# Design review: a nanobody against a DUF1850 protein

This site on a DUF1850 domain-containing protein from Pseudomonadota mixes aromatic and aliphatic side chains with glutamates and accessible backbone. The chemical problem is to cover the nonpolar surface without leaving polar groups buried and unpaired.

Target sequence: MPLCILAAGKTTVLAAAAFTLSWTHSVEKTRWEEDWRVTPAGLELAAARVEGTGAGMEIPDGAVLKDGMWTYHPALPPQEALRLASSGATVGGWMLCADGNCLTIGAEPAEPVEIRGCED

Starting nanobody: EVQLVESGGGLVKPGGSLRLSCAASGFTFSSYSMAWFRQAPGKEREFVSAISFPGILYYADSVKGRFTISRDNAKNSLYLQMNSLRAEDTAVYYCAATTGPQWYKIYTTGDVWGQGTLVTVSS

Computed backbone of the complex, before any changes:
């Protein structure tokens, strides 16, 4: 099932069943990453990662530290679509990567970007 | 010190609109994921909508297409625009907040809660 990204009136289609969404927290300066899967039930969050700076951060039970990042598995229901609004809480928006193809999302104020699985 | 105060509730006819506001104080607003929950008389509190700290928007199926969540980090405020209101939207609406790696729990609960604002949808 391909991945569709609707931004600024344009649709980008990626032939991918999975993607990584990443960003840097503009205040804490920590790196955050999410692994998503594209399924018939919707977008499923498979894993989340947060940079292990240590100070003042409450790490989820069962998280595993690797290469400076804590990996954990949030219990989030499948999402029909993700809508990404520029919030000012990220440095330069988000990076979405799928099968080696990466694009920057939400770097400038704009209408929310929609990410969803789509039919061929 | 951390406080959330909701406003904007009231009486409205079916098909009408209301805009709820939630003023936040006592924390770094931009680091918090924010949500609206509601509780109708005799029912359990239920999730309505959330906006994560990076800006990802979430909606319960019952409100998709009718409600729009937004935030203004400069004003430390969260908003819920409610359109095409129905009788089943009648409830006390609560603002909630959470932060840190476990912020995904905002779909079911929050660390900080407001006192609520009443929305009544009636003929």
């Amino acid at each position: 099932m391909p991945l569709c990204i609707l931004a600024a009136g344009k649709t980008t289609v990626l032939a991918a069943a999975a993607f990584t969404l990443s960003w840097t927290h503009s205040v804490e300066k920590t790196r955050w990453e999410e692994d998503w899967r594209v399924t018939p039930a919707g977008l499923e969050l498979a894993a989340a990662r947060v940079e292990g700076t240590g100070a003042g951060m409450e790490i989820p039970d069962g998280a595993v530290l690797k290469d400076g990042m804590w990996t954990y598995h949030p219990a989030l229901p499948p999402q029909e679509a993700l809508r990404l609004a520029s919030s000012g809480a990220t440095v330069g928006g988000w990076m979405l990567c799928a099968d080696g193809n990466c694009l920057t999302i939400g770097a400038e104020p704009a209408e929310p970007v929609e990410i969803r699985g789509c039919e061929d | 010190e951390v406080q959330l105060v909701e406003s904007g509730g009231g009486l409205v006819k079916p098909g009408g609109s209301l805009r709820l506001s939630c003023a936040a104080s006592g924390f770094t607003f931009s680091s918090y994921s924010m949500a609206w929950f509601r509780q109708a008389p005799g029912k359990e509190r239920e999730f309505v909508s959330a906006i994560s700290f990076p800006g990802i928007l979430y909606y319960a199926d019952s409100v998709k297409g009718r409600f729009t969540i937004s935030r203004d980090n400069a004003k430390n405020s969260l908003y819920l625009q409610m359109n095409s209101l129905r009788a089943e939207d009648t409830a006390v609406y609560y603002c909630a907040a959470t932060t840190g790696p476990q912020w995904y729990k905002i779909y079911t609960t929050g660390d900080v809660w407001g006192q609520g604002t009443l929305v009544t949808v009636s003929s």

All structures and outcomes here come from computational prediction, and none has been checked by experiment. Numbering is sequential along each chain and follows no antibody scheme. Residues belong to the nanobody unless marked as the target's. Each round is compared with the parent, the best design up to that point.

## Round 1: Positions 28, 30, 54 and 57

T28I+S30I+P54A+L57Y reduces predicted binding and is not kept. In CDR1, I28 makes no stable contact, while I30 settles against target V27 and A89. In CDR2, A54 keeps target W23, stops packing against target W94 and moves its backbone hydrogen bond there from target S87. Y57 preserves the backbone pairing with target R83 but loses target P112. F53, Q102 and Y104 also lose contacts, so the cost may be spread across the interface.

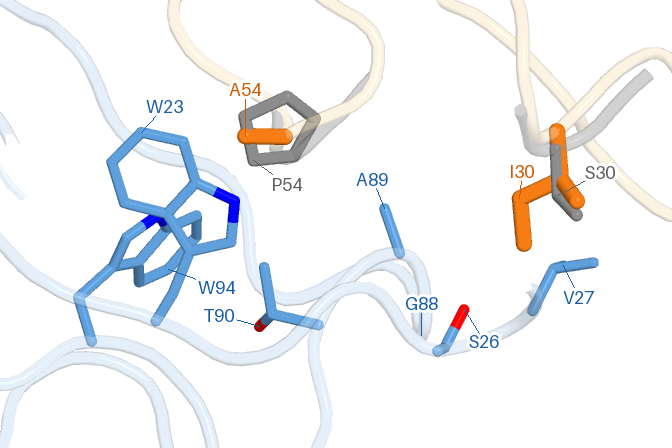
P54A and S30I, with old side chains gray and new ones orange, near target W23, V27, A89 and W94 in blue. The close-ups each come from a single predicted structure, whose polar contacts are dashed; the discussion ignores those that don't recur across predictions.

## Round 2: Positions 104 and 107

Y104F+Y107V brings a large predicted loss, with no reliable model of the complex. In the parent's CDR3, Y104 hydrogen-bonds to target E34 and lies among target L45, A48, Y72 and P74, while Y107 covers target L76 and P77. Phenylalanine lacks the hydroxyl and valine has less reach, so either change could be responsible.

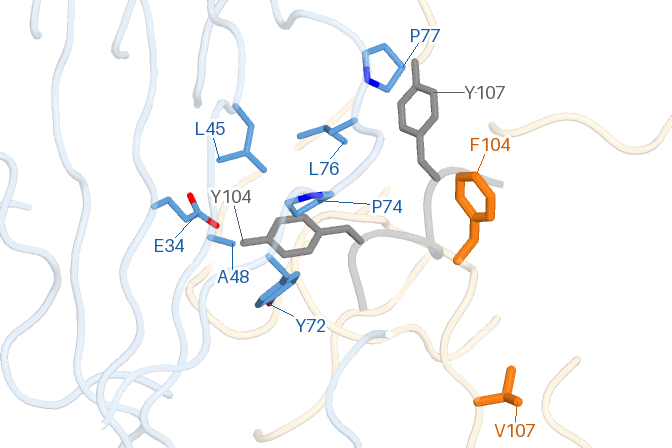
Y104F+Y107V overlaid on the parent's pose, beside target E34, Y72, L76 and P77.

## Round 3: Positions 53, 54, 55 and 107

F53Y+P54H+G55H+Y107L ranks far worse and cannot be placed with confidence. The parent's F53 and P54 sit in an aromatic cluster formed by target W23, H25, W32 and W94, and G55 pairs its backbone with target A85. The histidines may crowd this close approach, although their effect cannot be separated from the new hydroxyl at 53 or the lost ring at 107.

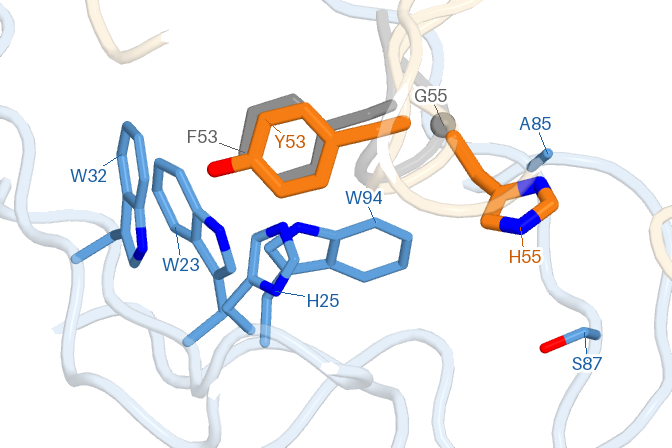
G55H and F53Y with target W23, H25, W32 and A85.

## Round 4: Positions 28, 53, 58 and 104

T28I+F53L+Y58F+Y104R is predicted to be strongly deleterious, and no dependable binding mode emerges. In the parent, T28 only grazes target V27 and Y58 rests on target Q79. The likelier causes are removing the F53 ring from the aromatic cluster and putting arginine at 104, whose surroundings are largely nonpolar despite target E34.

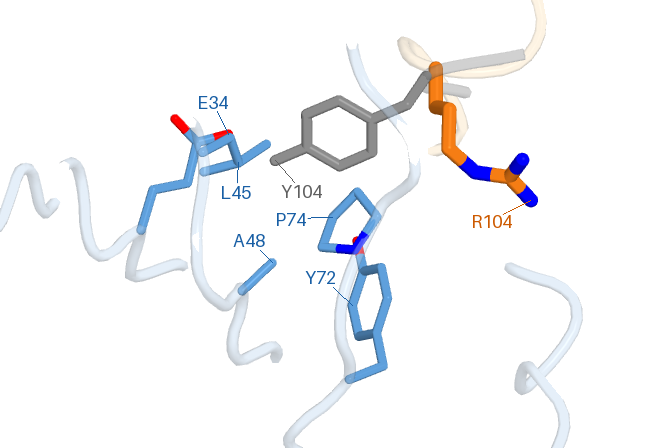
Y104R among target E34, L45, A48, Y72 and P74.

## Round 5: Positions 56 and 57

With I56Q+L57D, predicted binding is sharply reduced and the pose becomes uncertain. The parent's I56 lies against target L84, while L57 pairs with the backbone of target R83 and covers target A85 and P112. Polar replacements probably give up hydrophobic cover along this strand, and any attraction between aspartate and the arginine appears insufficient. The starting design is still the parent.

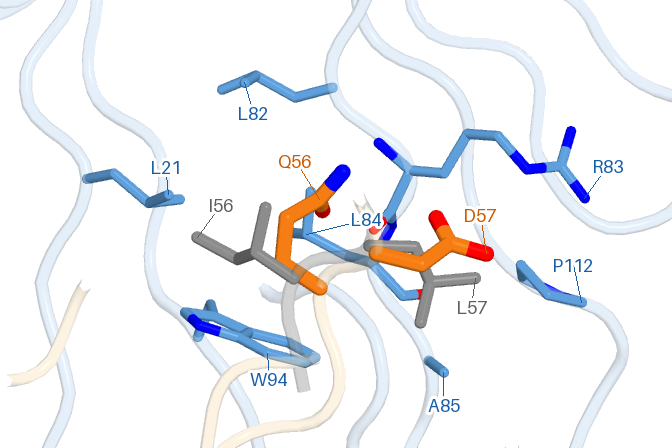
I56Q+L57D overlaid on the parent's pose, along target R83, L84, A85 and P112.

## Round 6: Position 102

Q102D improves predicted binding, and the variant becomes the parent. The glutamine in CDR3 leans on target P60, whereas the shorter aspartate has no persistent partner on the target. The gain belongs to this change alone, but the contacts do not explain it.

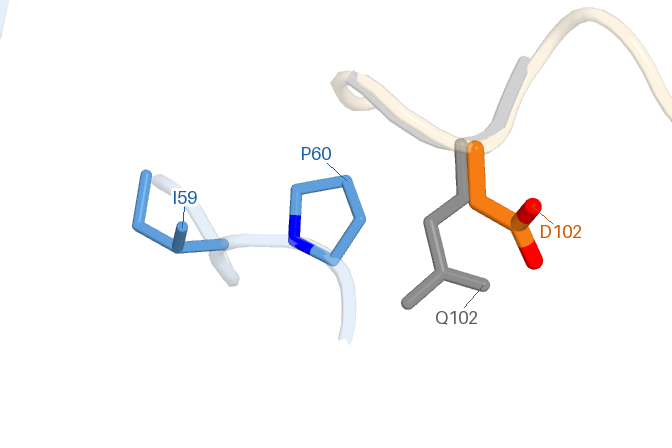
Q102D next to target I59 and P60.

## Round 7: Position 31

S31D is predicted to be neutral and is not carried forward. Serine at this CDR1 position hydrogen-bonds to target E28. Aspartate bonds to target H25 instead and brings its negative charge close to that glutamate. The new bond plausibly just offsets the lost one and the repulsion.

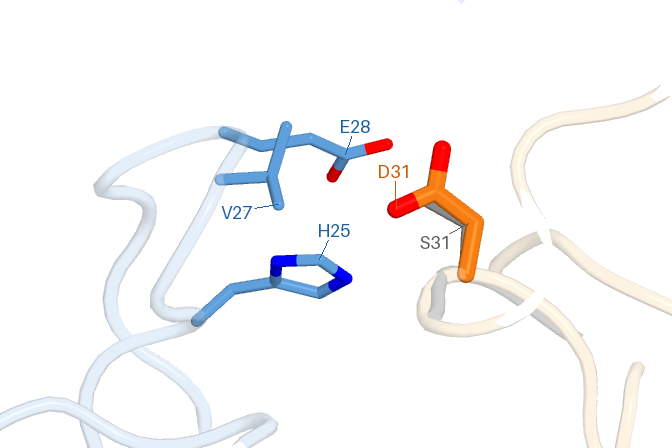
S31D with target H25, V27 and E28.

## Round 8: Positions 30, 31, 101 and 104

S30D+S31Q+P101K+Y104I ranks far below the parent and yields no trustworthy complex. The parent's serines hydrogen-bond to target H25 and E28, and P101 nestles among target V50, M57, E58, P60 and Y72. Lysine may be too long and charged for that space, while isoleucine at 104 cannot supply tyrosine's bond to target E34.

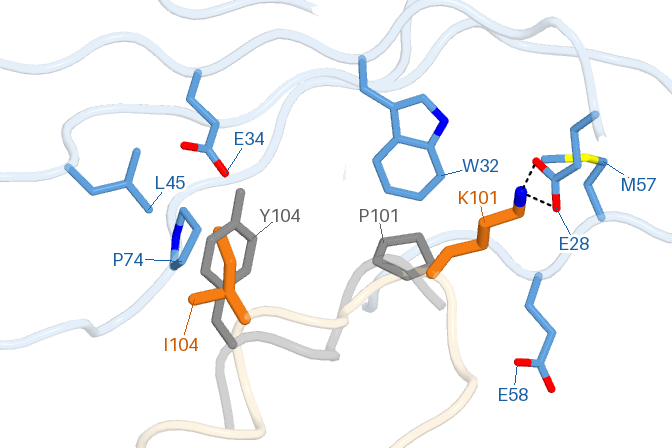
P101K and Y104I near target W32, E34, M57, E58 and P74.

## Round 9: Positions 101 and 107

P101A+Y107I gives a large predicted gain, and both changes join Q102D in the parent. A101 retains target P60 and Y72, including the backbone hydrogen bond to the latter, but releases target V50, M57 and E58. I107 covers target L76 and P77 as tyrosine does, so this nonpolar patch needs no ring. Replacing proline frees a backbone NH and may relax CDR3, though neither change is tested alone.

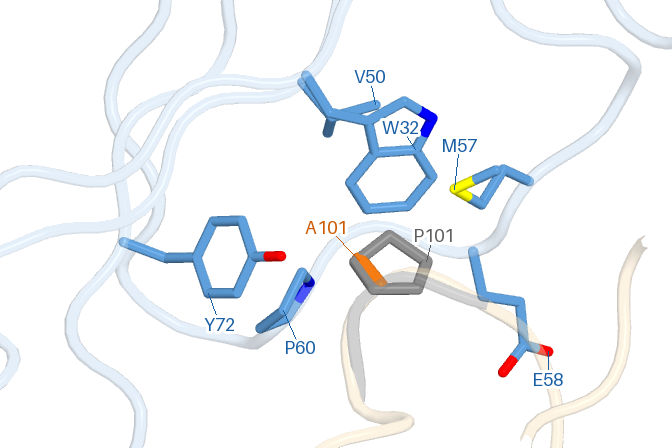
P101A amid target V50, M57, E58, P60 and Y72.

## Round 10: Positions 98, 101, 102 and 107

T98G+A101P+D102Q+I107F is predicted to be very harmful and is dropped. Position 98 has no lasting contact either way. P101 regains target V50 and M57 but lacks the backbone bond to target Y72, and Q102 meets target E58 and P60. F107 holds target L76 without P77. S30 also loses its bond to target H25, and W103 leaves target W32. Added packing at 101 and 102 apparently fails to compensate.

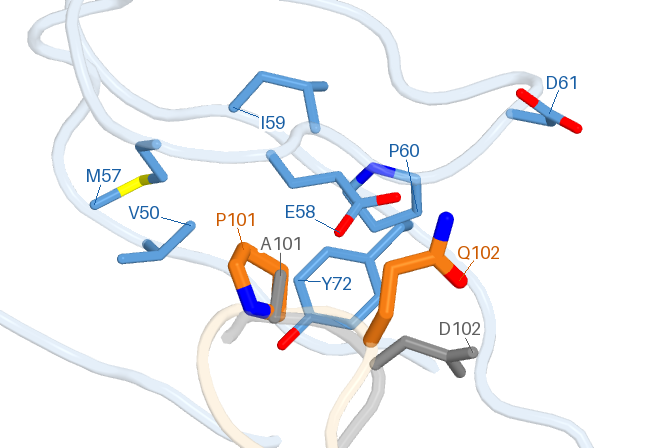
A101P and D102Q with target V50, M57, E58, P60 and Y72.

## Round 11: Positions 31, 54, 100 and 101

Predicted binding falls steeply with S31H+P54I+G100Y+A101I, leaving the nanobody's placement unresolved. Every change adds bulk: at 31 by target E28, at 54 by target W23 and W94, and at 100 and 101, where the parent skims target W32 and M57 and contacts target P60 and Y72. Crowding is a reasonable guess, but its location is unknown.

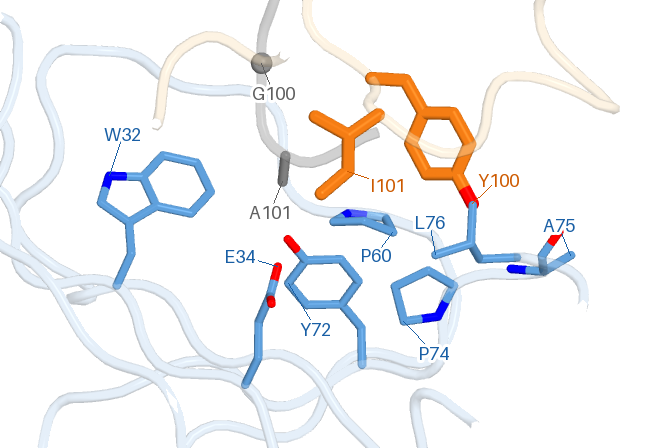
A101I and G100Y overlaid on the parent's pose, near target W32, E34, P60 and Y72.

## Round 12: Positions 31 and 100

S31T+G100E ranks far worse. T31 loses serine's hydrogen bond to target E28 and only brushes target H25 and M57. E100 lands near target E58, a like charge. A101 shifts from target P60 and Y72 to target W32, with D102 taking over its former partners. Repulsion and the loss of glycine's flexibility are plausible causes, and threonine may contribute.

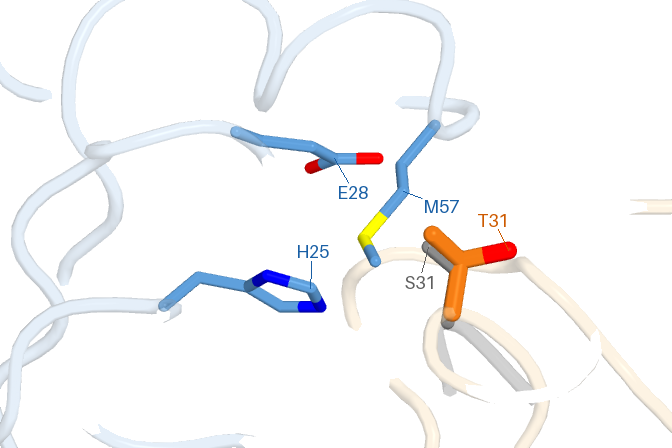
S31T beside target H25, E28 and M57.

## Round 13: Positions 30, 53, 54 and 57

S30K+F53Q+P54W+L57W produces a large predicted loss and no credible pose. It replaces S30, whose backbone bonds to target H25, and makes position 53 polar within the aromatic cluster. The tryptophans may also overfill the spaces by target W23 and along target R83 and A85. The parent from round 9 stands.

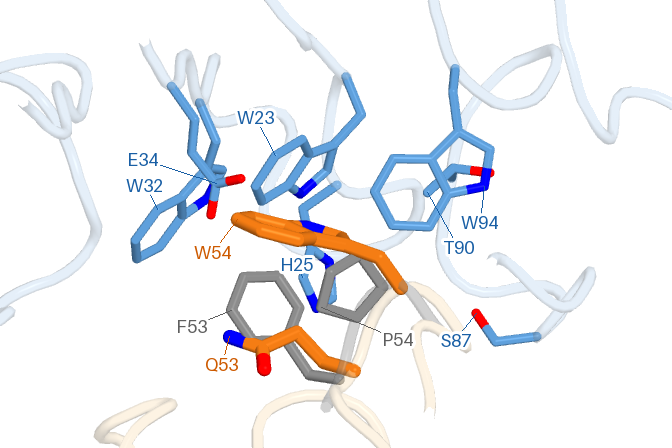
P54W and F53Q overlaid on the parent's pose, among target W23, H25, W32 and W94.

## Round 14: Positions 31, 54, 58 and 99

S31D+P54A+Y58L+T99G is predicted to be beneficial, and all four changes are kept. D31 bonds to target H25 and lies against target E28 despite their like charges. A54 keeps target W23 but gives up target W94 and S87, L58 keeps target Q79 but not L76, and G99 lightly touches target M57 and E58.

Neighbors rearrange too. F53 trades target W23 for M57, I56 picks up target W23, and A101 moves its packing from target P60 and Y72 to W32. Since S31D alone is neutral on an earlier parent, the gain may come from the other changes or from the loops settling together.

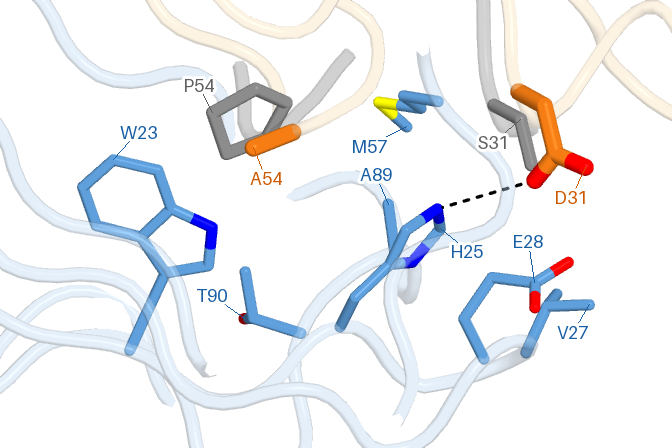
P54A and S31D with target W23, H25, E28 and M57.

## Round 15: Positions 102 and 104

D102H+Y104I greatly reduces predicted binding. H102 stays on target P60 and Y72 but loses target P74. I104 retains target P74 and L76 while losing target L45 and both the packing and the hydrogen bond with target E34. I56 also slips off target W23. The result fits an anchoring role for tyrosine, though removing the aspartate may matter as well.

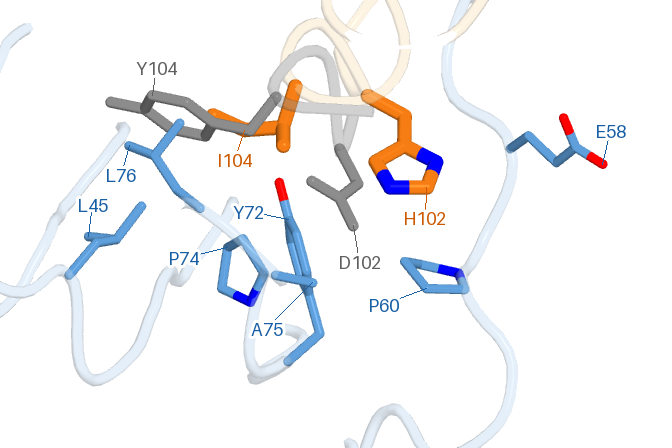
Y104I and D102H near target L45, P60, Y72, P74 and L76.

## Round 16: Positions 30, 57, 102 and 103

S30I+L57I+D102E+W103P is predicted to be strongly deleterious, with no well-defined complex, so the parent stays. S30 and W103 make only marginal contact in the parent, but proline at 103 could distort the backbone that positions Y104. Branching next to the paired backbone at 57, or a longer acid against target P60, Y72 and P74, could also interfere.

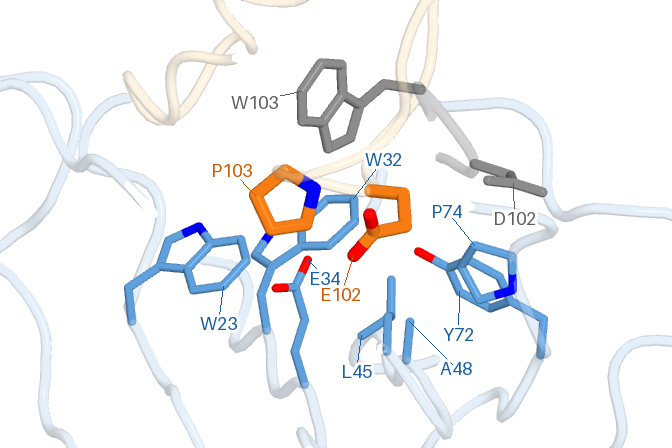
D102E and W103P overlaid on the parent's pose, by target W32, E34, Y72 and P74.

## The best design and what the target favors

The round 14 design is the best overall and ranks far better than the start, with a confidently predicted interface. It carries S31D+P54A+Y58L+T99G+P101A+Q102D+Y107I.

Final sequence: EVQLVESGGGLVKPGGSLRLSCAASGFTFSDYSMAWFRQAPGKEREFVSAISFAGILLYADSVKGRFTISRDNAKNSLYLQMNSLRAEDTAVYYCAATGGADWYKIITTGDVWGQGTLVTVSS

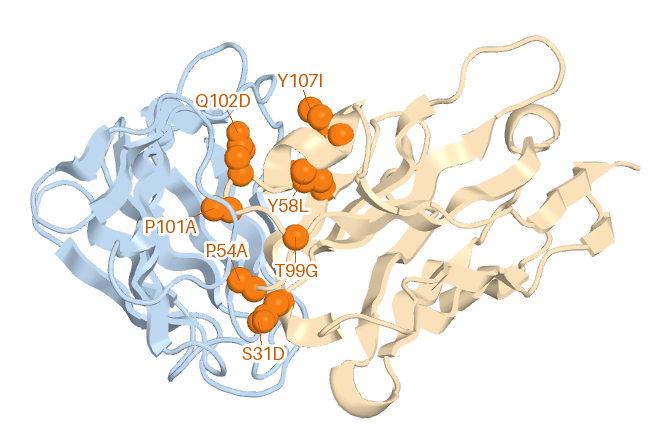
The whole final complex, with the target pale blue, the nanobody pale orange and side chains that differ from the start as orange spheres.

The predictions favor a CDR2 that pairs backbone to backbone with the target, through G55 to target A85 and L57 to target R83. Hydrophobic side chains surround this pairing: an aromatic F53 against target H25, W32 and M57, a compact residue at 54, and aliphatic I56 and L57. At the margins, D31 bonds to target H25, and framework K64 forms a salt bridge with target E80, although no round tests that lysine.

In CDR3, they favor glycine at 100, aspartate at 102 and alanine at 101, whose backbone bonds to target E58 and Y72 in the final model. Tyrosine at 104 combines nonpolar packing with a hydrogen bond to target E34, and isoleucine suits 107 against target L76 and P77.

The predictions argue against bulky residues at 54, 55, 100 and 101, polar replacements at 56 and 57, an acid at 100, and any replacement tried for Y104. These warnings all rest on combined changes, so each is an inference about the individual position.